# Nanobody design against a DUF4440 domain-containing protein

The target is a DUF4440 domain-containing protein from Actinomycetes, and the sequence shown may be just one domain of it.

Target sequence: MTGKDAMDLVDAERHLHAAQRCGDLDALDALLHPRVVGAGPDGALFTKADDLDTYRSGSLRILRLEEEAVTVRDEGKTGVTDLIATVEAIHDGTETVARLRYTRLWVHQDSRWRVIAATYAPR

Starting nanobody (VHH): EVQLVESGGGLVQAGESLRLSCAASGSVRSGPTWGWYRQPPGKQREGVAAIIPILFPVYAESVKGRFAISKANAKNTVYLQMNSLRPEDTAVYYCKVRSGGEDYWGQGTQVTVSS

Here is the predicted structure of the unmutated complex.
């Protein structure tokens, strides 16, 4: 199953990184499962709509997004990506820099990978 | 339709602390963005701190290390802990929540820091 599909999970993670860096709403929409659930370090949940709305509002701009220590585990119909990201962003004129660990669960449906769950925490 | 009520403002001396609270009533969808903003006398409203669903809290450079934003999910309440207050922190402080694609603002609470 793996390695013979049109797109592998490594490529999907790379596309997600580019979409996040550029604030590309169409790409983000394609890479996020409609029912994706994200959780922040305080345990609060957020949806796909919450994620996209953060970019759509124009309030958030990513200035720099650098990923390191990327680990990809492709299980065929599901997969996990785990990474450390350094994020520099502006939100409503407020600039911040953070180092975060992201862990994402992906599902492979309709010949493409979509994130179905994600968490992040400070590193 | 969300109503926000700020509290905790007041008059303090430089170096003291205050904690602002913002309680939301009505239907706040999961994963909102919470923010604190302030309007100093004679100036435009500016961002102070925010909790963004996909990122950790952000702070204006002028308040980093002195202010902390936090939330109590069960109470639908966000807080702004303000330590080491300075006269330039004097402002009306506003809470904002963005939920369901809409922005909701509180009426504001006055913070006055005397030297």

Numbering is sequential along each chain and follows no antibody scheme. The site spans a target helix carrying Asp50, Asp51 and Asp53, strands bearing Phe46, Leu60, His91 and Tyr120, and a loop containing Asp92.

All structures are computed, and every binding outcome is a prediction drawn from a modeled interface. Each design mutates the template, meaning the best binder so far.

## Design 1: P53R

The binder's Pro53, in CDR2, packs on target Phe46, and its backbone hydrogen-bonds to target Tyr120. Under P53R, predicted affinity moves sharply downward. No reliable complex emerges, perhaps because long, charged arginine cannot fit where the compact ring sits.

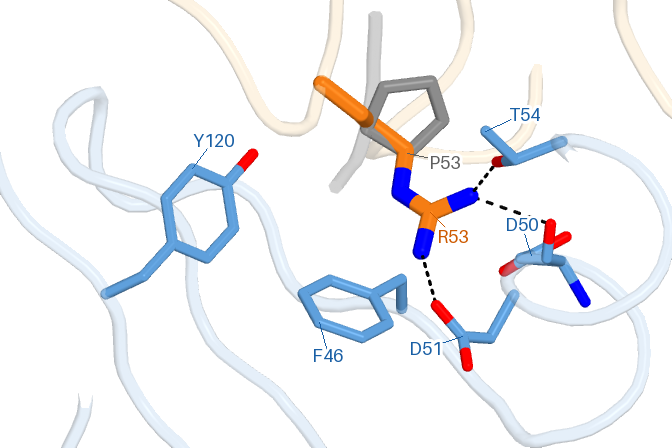
P53R near target Phe46 and Tyr120, with the old side chain gray, the new one orange and target residues blue. Dashes in these pictures mark polar contacts in a single prediction; the description keeps to bonds found in a majority of the models.

## Design 2: S30W and L55Y

Binder Ser30, in CDR1, grazes target Leu45 and Asp50. Binder Leu55, in CDR2, packs on target Leu60 and makes a backbone hydrogen bond to target Tyr120. The predicted outcome of S30W with L55Y is a steep decline in binding. The pose becomes uncertain, and either larger ring could be responsible.

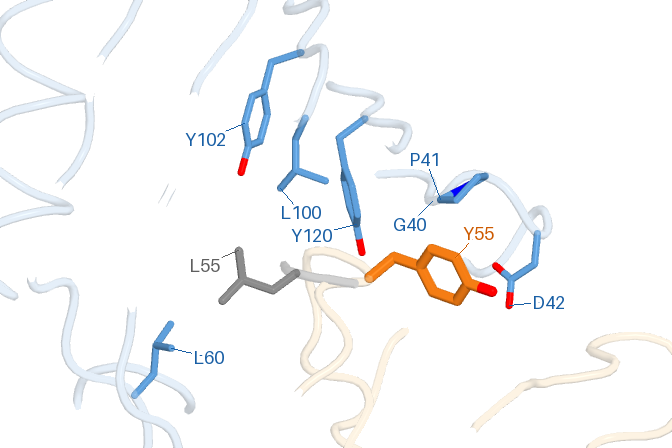
L55Y near target Leu60, Leu100 and Tyr120.

## Design 3: I52L

Binder Ile52, in CDR2, rests against target His91. The I52L variant is predicted to bind less avidly than the template. It cannot be placed with confidence. Since leucine is an isomer of isoleucine, shape probably matters here as well as hydrophobicity.

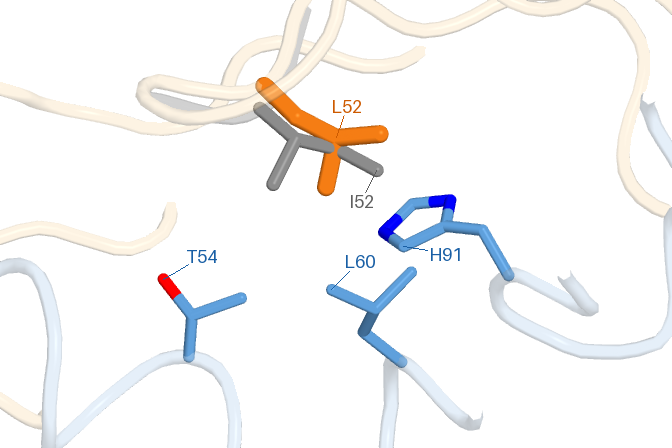
I52L near target Thr54, Leu60 and His91.

## Design 4: L55K

This mutation replaces binder Leu55, which lies against target Leu60. Predicted binding under L55K is severely impaired. The model finds no dependable pose, plausibly because a charge is costly in a spot suited to a medium-sized nonpolar side chain.

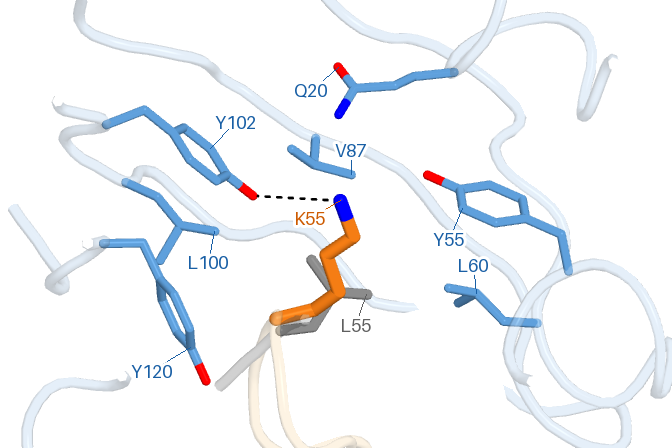
L55K near target Leu60, Val87 and Leu100.

## Design 5: F56R and R98Y

Binder Phe56, in CDR2, packs on target Leu100. Binder Arg98, in CDR3, forms a salt bridge with target Asp53 and leans on target Ser57. The F56R and R98Y variant is expected to bind far worse. Its placement is unresolved, and this design alone cannot separate the two mutations.

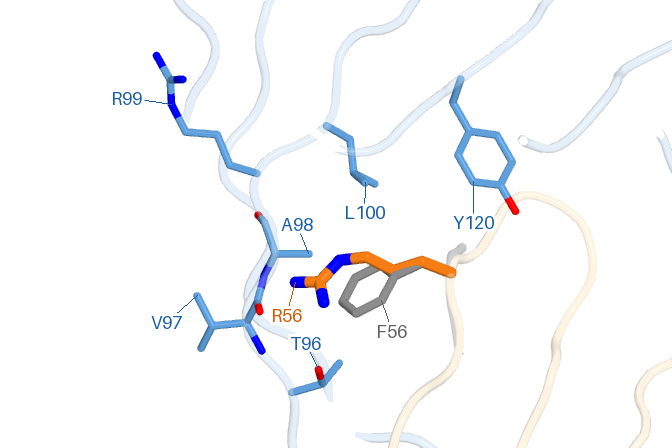
F56R overlaid on the template's pose, near target Ala98, Arg99 and Leu100.

## Design 6: I52T and F56G

Binder Ile52 and Phe56 contact target His91 and Leu100, respectively. Under I52T and F56G, computed affinity moves downward. Binder Thr52 still packs on target His91, but Gly56 only brushes target Pro41, and binder Leu55 loses its backbone hydrogen bond to target Tyr120. Both mutations remove nonpolar surface, which may explain the loss.

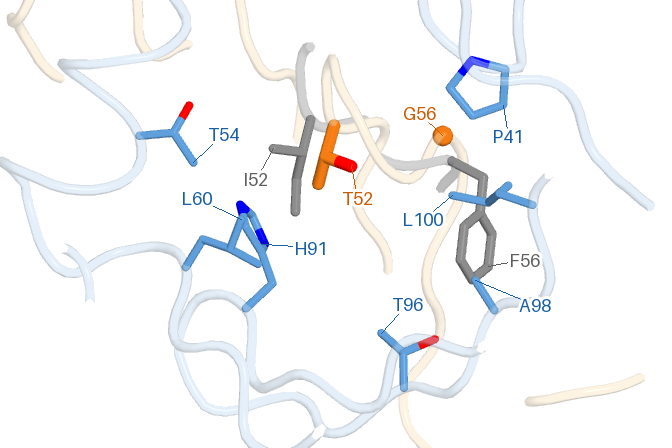
I52T and F56G near target Pro41, His91 and Leu100.

## Design 7: P53F and G101N

Binder Pro53 sits on target Phe46, while Gly101, in CDR3, lightly touches target Asp53. With P53F and G101N, the expected result is a large decline in binding. There is no trustworthy pose to show which mutation is at fault.

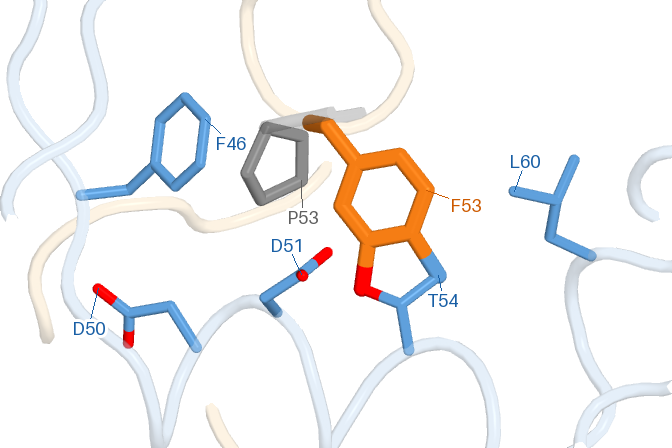
P53F near target Phe46, Asp51 and Leu60.

## Design 8: P53F

Here only binder Pro53, the partner of target Phe46, is replaced. The P53F variant is predicted to bind far less avidly than the template. Again no pose is convincing, so P53F alone can account for design 7. A nonpolar ring fares as poorly as arginine, suggesting a need for proline's small size or backbone constraint.

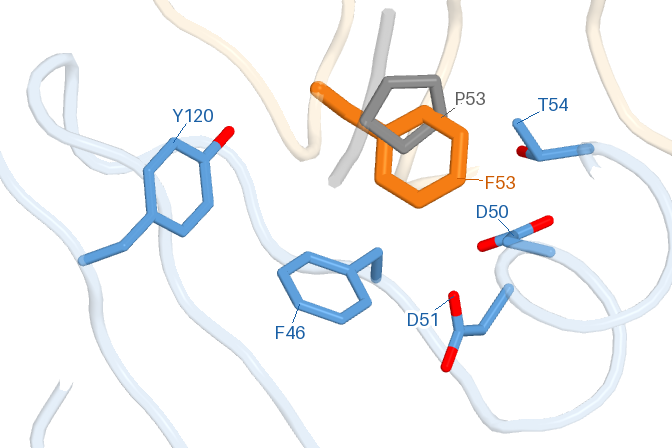
P53F near target Phe46, Thr54 and Tyr120.

## Design 9: P53R and I54Y

Next to Pro53 and its contact with target Phe46, binder Ile54 packs among target Phe46, Asp51, Thr54, Tyr55 and Leu60. Modeled binding under P53R and I54Y is greatly impaired. The complex is ill defined, as with P53R alone, so little can be learned about I54Y.

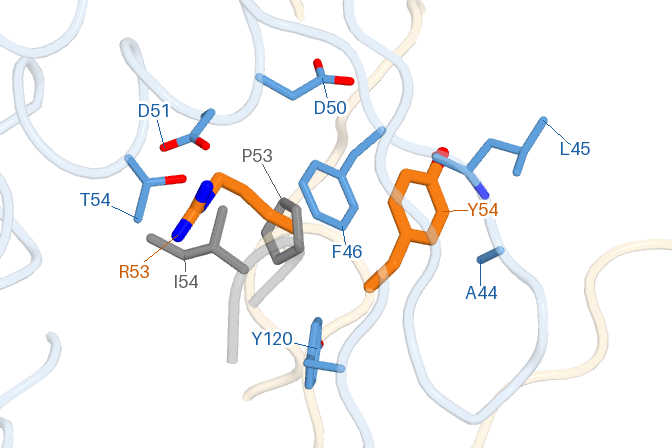
P53R and I54Y overlaid on the template's pose, near target Phe46, Asp51 and Tyr120.

## Design 10: I52L and G101P

Binder Ile52 packs on target His91, and binder Gly101 skims target Asp53. The I52L and G101P variant is expected to bind much worse. It has no credible pose. The drop exceeds that of I52L alone, so proline may add a cost by restricting the CDR3 backbone.

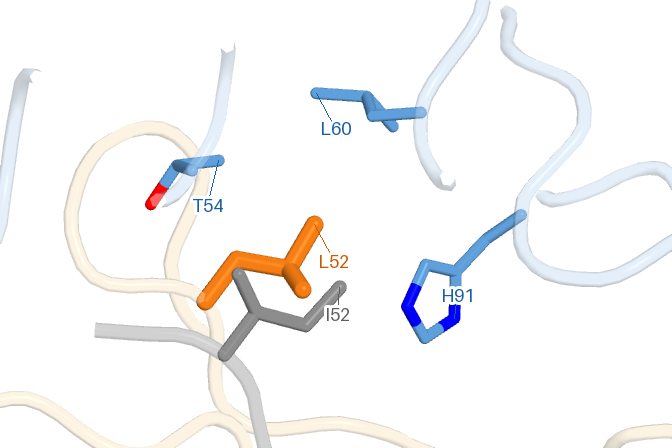
I52L beside target Thr54, Leu60 and His91.

## Design 11: F56Y and R98Y

Binder Phe56 contacts target Leu100, and binder Arg98 contacts target Asp53 and Ser57. Under F56Y and R98Y, predicted affinity moves upward, and this design becomes the template.

Binder Tyr56 packs on target Pro41 and Pro122, while Tyr98 lies along target Asp53, Arg56 and Ser57. Binder Arg29 now reaches target Ala49 and forms salt bridges with target Asp50 and Asp53, possibly making up for the lost arginine. Neither mutation can take sole credit. However, design 5 differs only at position 56, where tyrosine is clearly favored over arginine, perhaps because rings pack well on prolines.

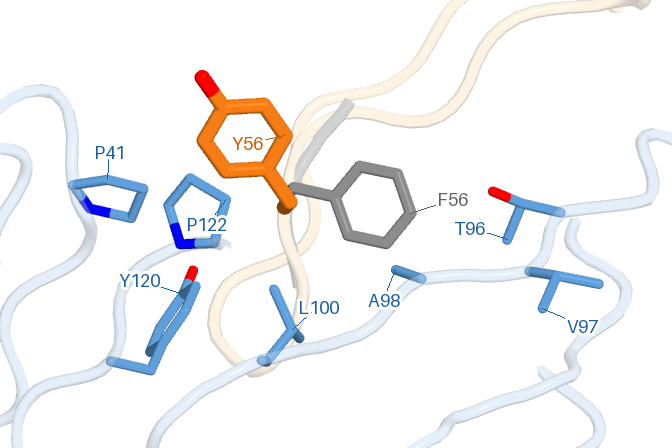
F56Y near target Pro41, Leu100 and Pro122.

## Design 12: P32A and I54Y

Binder Pro32, in CDR1, grazes target Asp50. Binder Ile54 now packs on target Phe46, Thr54 and Tyr55, with a backbone hydrogen bond to target Tyr102. The predicted outcome of P32A with I54Y is an improvement, and both are carried forward.

Binder Ala32 remains peripheral. Tyr54 packs on target Gly38, Asp51, Ala118 and Tyr120, and its backbone hydrogen-bonds to target Tyr102 and Tyr120. The backbone bonds from binder Gly31 to target Asp50 and from binder Pro53 to target Tyr120 disappear, as does binder Leu55's contact with target Val87. The larger ring plausibly fills space over the target's strands, though P32A may also contribute.

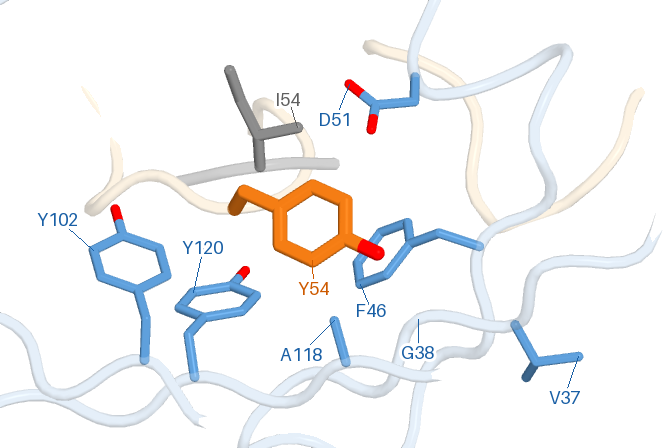
I54Y near target Gly38, Tyr102, Ala118 and Tyr120.

## Design 13: A32M and Y59W

Binder Ala32 makes only slight contact with target Asp50, as does Tyr59, in CDR2, with target Thr94 and Glu95. The A32M and Y59W variant is predicted to bind less avidly than the template. The larger side chains keep the same marginal contacts, which leaves the decline unexplained.

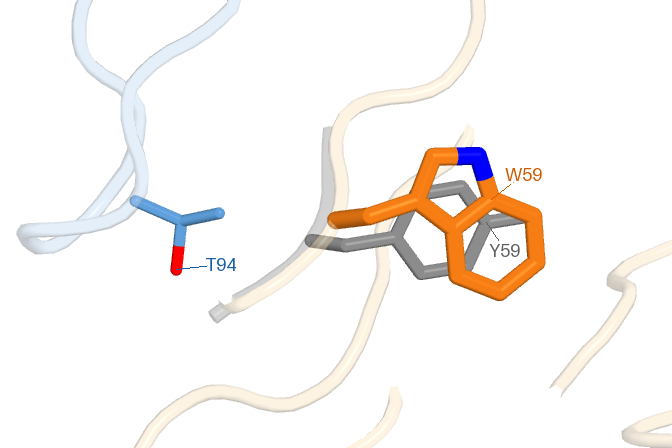
Y59W near target Thr94.

## Design 14: K96R

Binder Lys96, in CDR3, forms a salt bridge with target Asp92. Predicted binding under K96R is improved, making this the new template.

Arg96 keeps the bridge and adds a hydrogen bond to target Ser59, probably because its longer, forked end can reach both. Binder Ile52 and Pro53 also settle against target Thr54, and binder Lys64 against target Glu95.

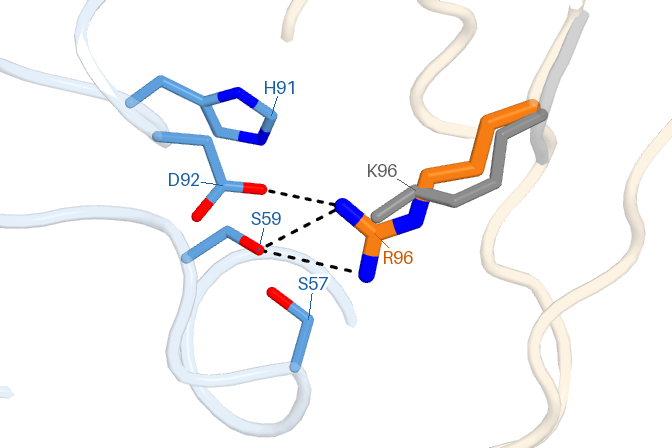
K96R near target Ser59 and Asp92.

## Design 15: P53R and G100N

Binder Pro53 now packs on target Phe46 and Thr54, and the backbone of binder Gly100, in CDR3, hydrogen-bonds to target Asp53. The P53R and G100N variant is expected to bind far worse. No clear pose is found, and P53R's earlier behavior makes G100N hard to judge.

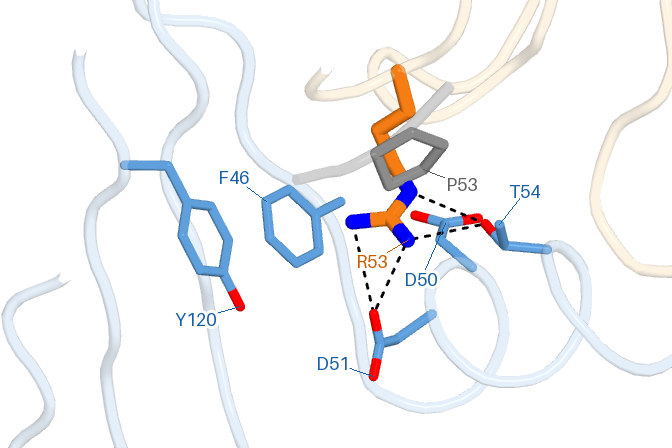
P53R near target Phe46, Asp50 and Thr54.

## Design 16: P53R

Binder Pro53, against target Phe46 and Thr54, is mutated alone in the current template. Under P53R, modeled affinity falls steeply. The pose is again unreliable, so this mutation suffices to explain design 15. The mutations adopted since design 1 apparently make no room for arginine.

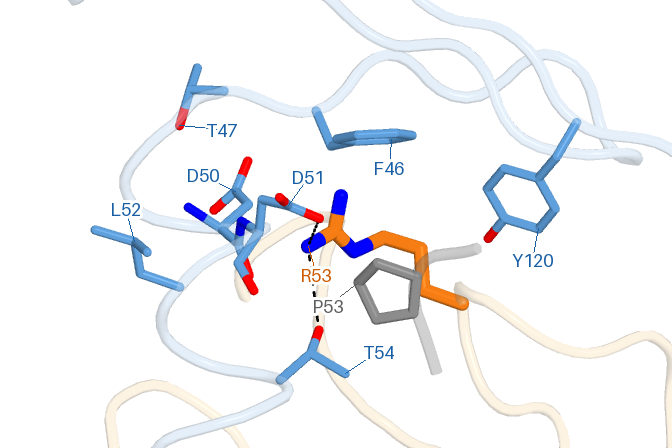
P53R among target Phe46, Asp51 and Thr54.

## Design 17: Y59Q

In this template, binder Tyr59 forms a backbone-to-backbone hydrogen bond with target Glu95. The predicted outcome of Y59Q is essentially no change, and the template stays.

Gln59 keeps that bond, which needs no particular side chain. Binder Gly31 gains a backbone bond to target Leu45 and binder Val58 packs on target His91, while binder Lys64 loses its packing and salt bridge with target Glu95. These shifts may cancel out.

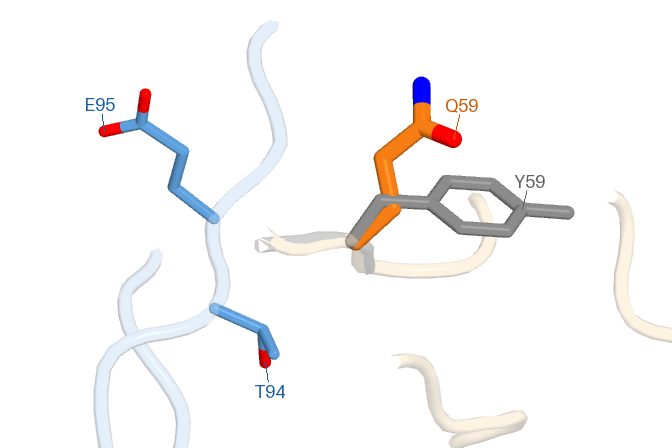
Y59Q near target Thr94 and Glu95.

## Design 18: T33D

Binder Thr33, in CDR1, lightly touches target Thr54 and His91. The T33D variant is predicted to bind far less avidly than the template.

Binder Asp33 packs on target His91 and hydrogen-bonds to it, but binder Ile52 and Pro53 lose contact with target Thr54. Binder Arg29 shifts from target Thr47 toward Ala49 and Asp53, and binder Ser30 bonds to the backbone of target Leu45. Partly burying a carboxylate against an already acidic site may cost more than the new bonds return.

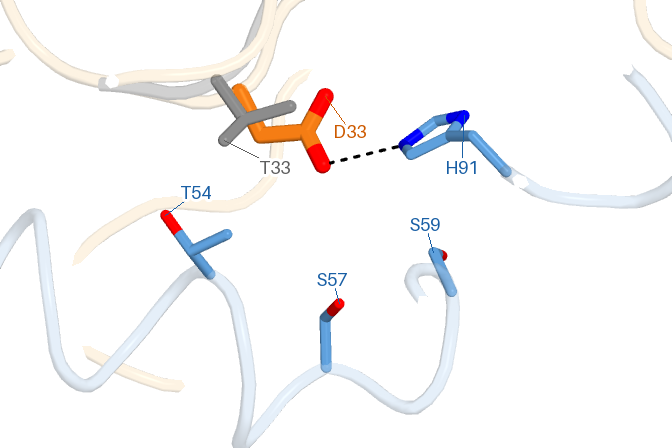
T33D near target Thr54 and His91.

## The best design

Design 14 is the best overall, carrying P32A, I54Y, F56Y, K96R and R98Y. Its interface is modeled with confidence, and it is predicted to bind far better than the starting nanobody.

Final sequence: EVQLVESGGGLVQAGESLRLSCAASGSVRSGATWGWYRQPPGKQREGVAAIIPYLYPVYAESVKGRFAISKANAKNTVYLQMNSLRPEDTAVYYCRVYSGGEDYWGQGTQVTVSS

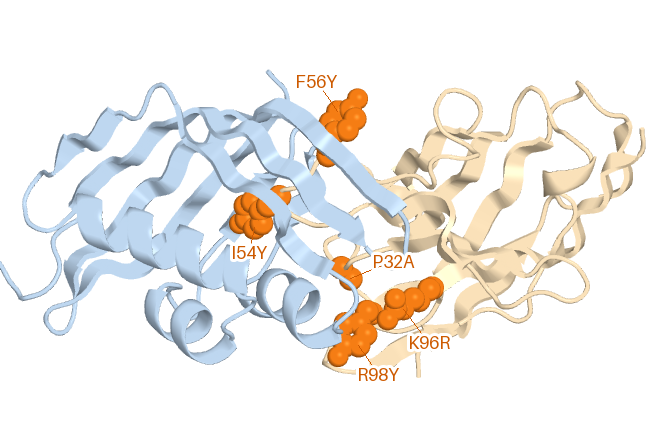
The whole final complex, with the target pale blue, the binder pale orange and the side chains that differ from the start as orange spheres.

## What the target wants from a binder

The predictions favor a nonpolar and aromatic CDR2 at the center of the interface. This means binder Ile52 against target His91, Pro53 against target Phe46 and Thr54, and Leu55 against target Leu60. Tyrosine suits binder position 54, over target Gly38, Ala118 and Tyr120, and position 56, against target Ala98 and Pro122, although each arrived with a second mutation.

Around this core, the models favor partners for the target's acidic residues. Binder Arg96 and framework Tyr37 engage target Asp92, and binder Arg29 pairs with target Asp50. Binder Tyr98 and the backbones of Gly100 and Gly101 meet target Asp53. Binder position 59 bonds through its backbone and accepts glutamine about as well as tyrosine.

The predictions disfavor bulky replacements for binder Pro53, leucine at 52, positive charge at 55 or 56, and aspartate at 33, even though that aspartate gains a hydrogen bond.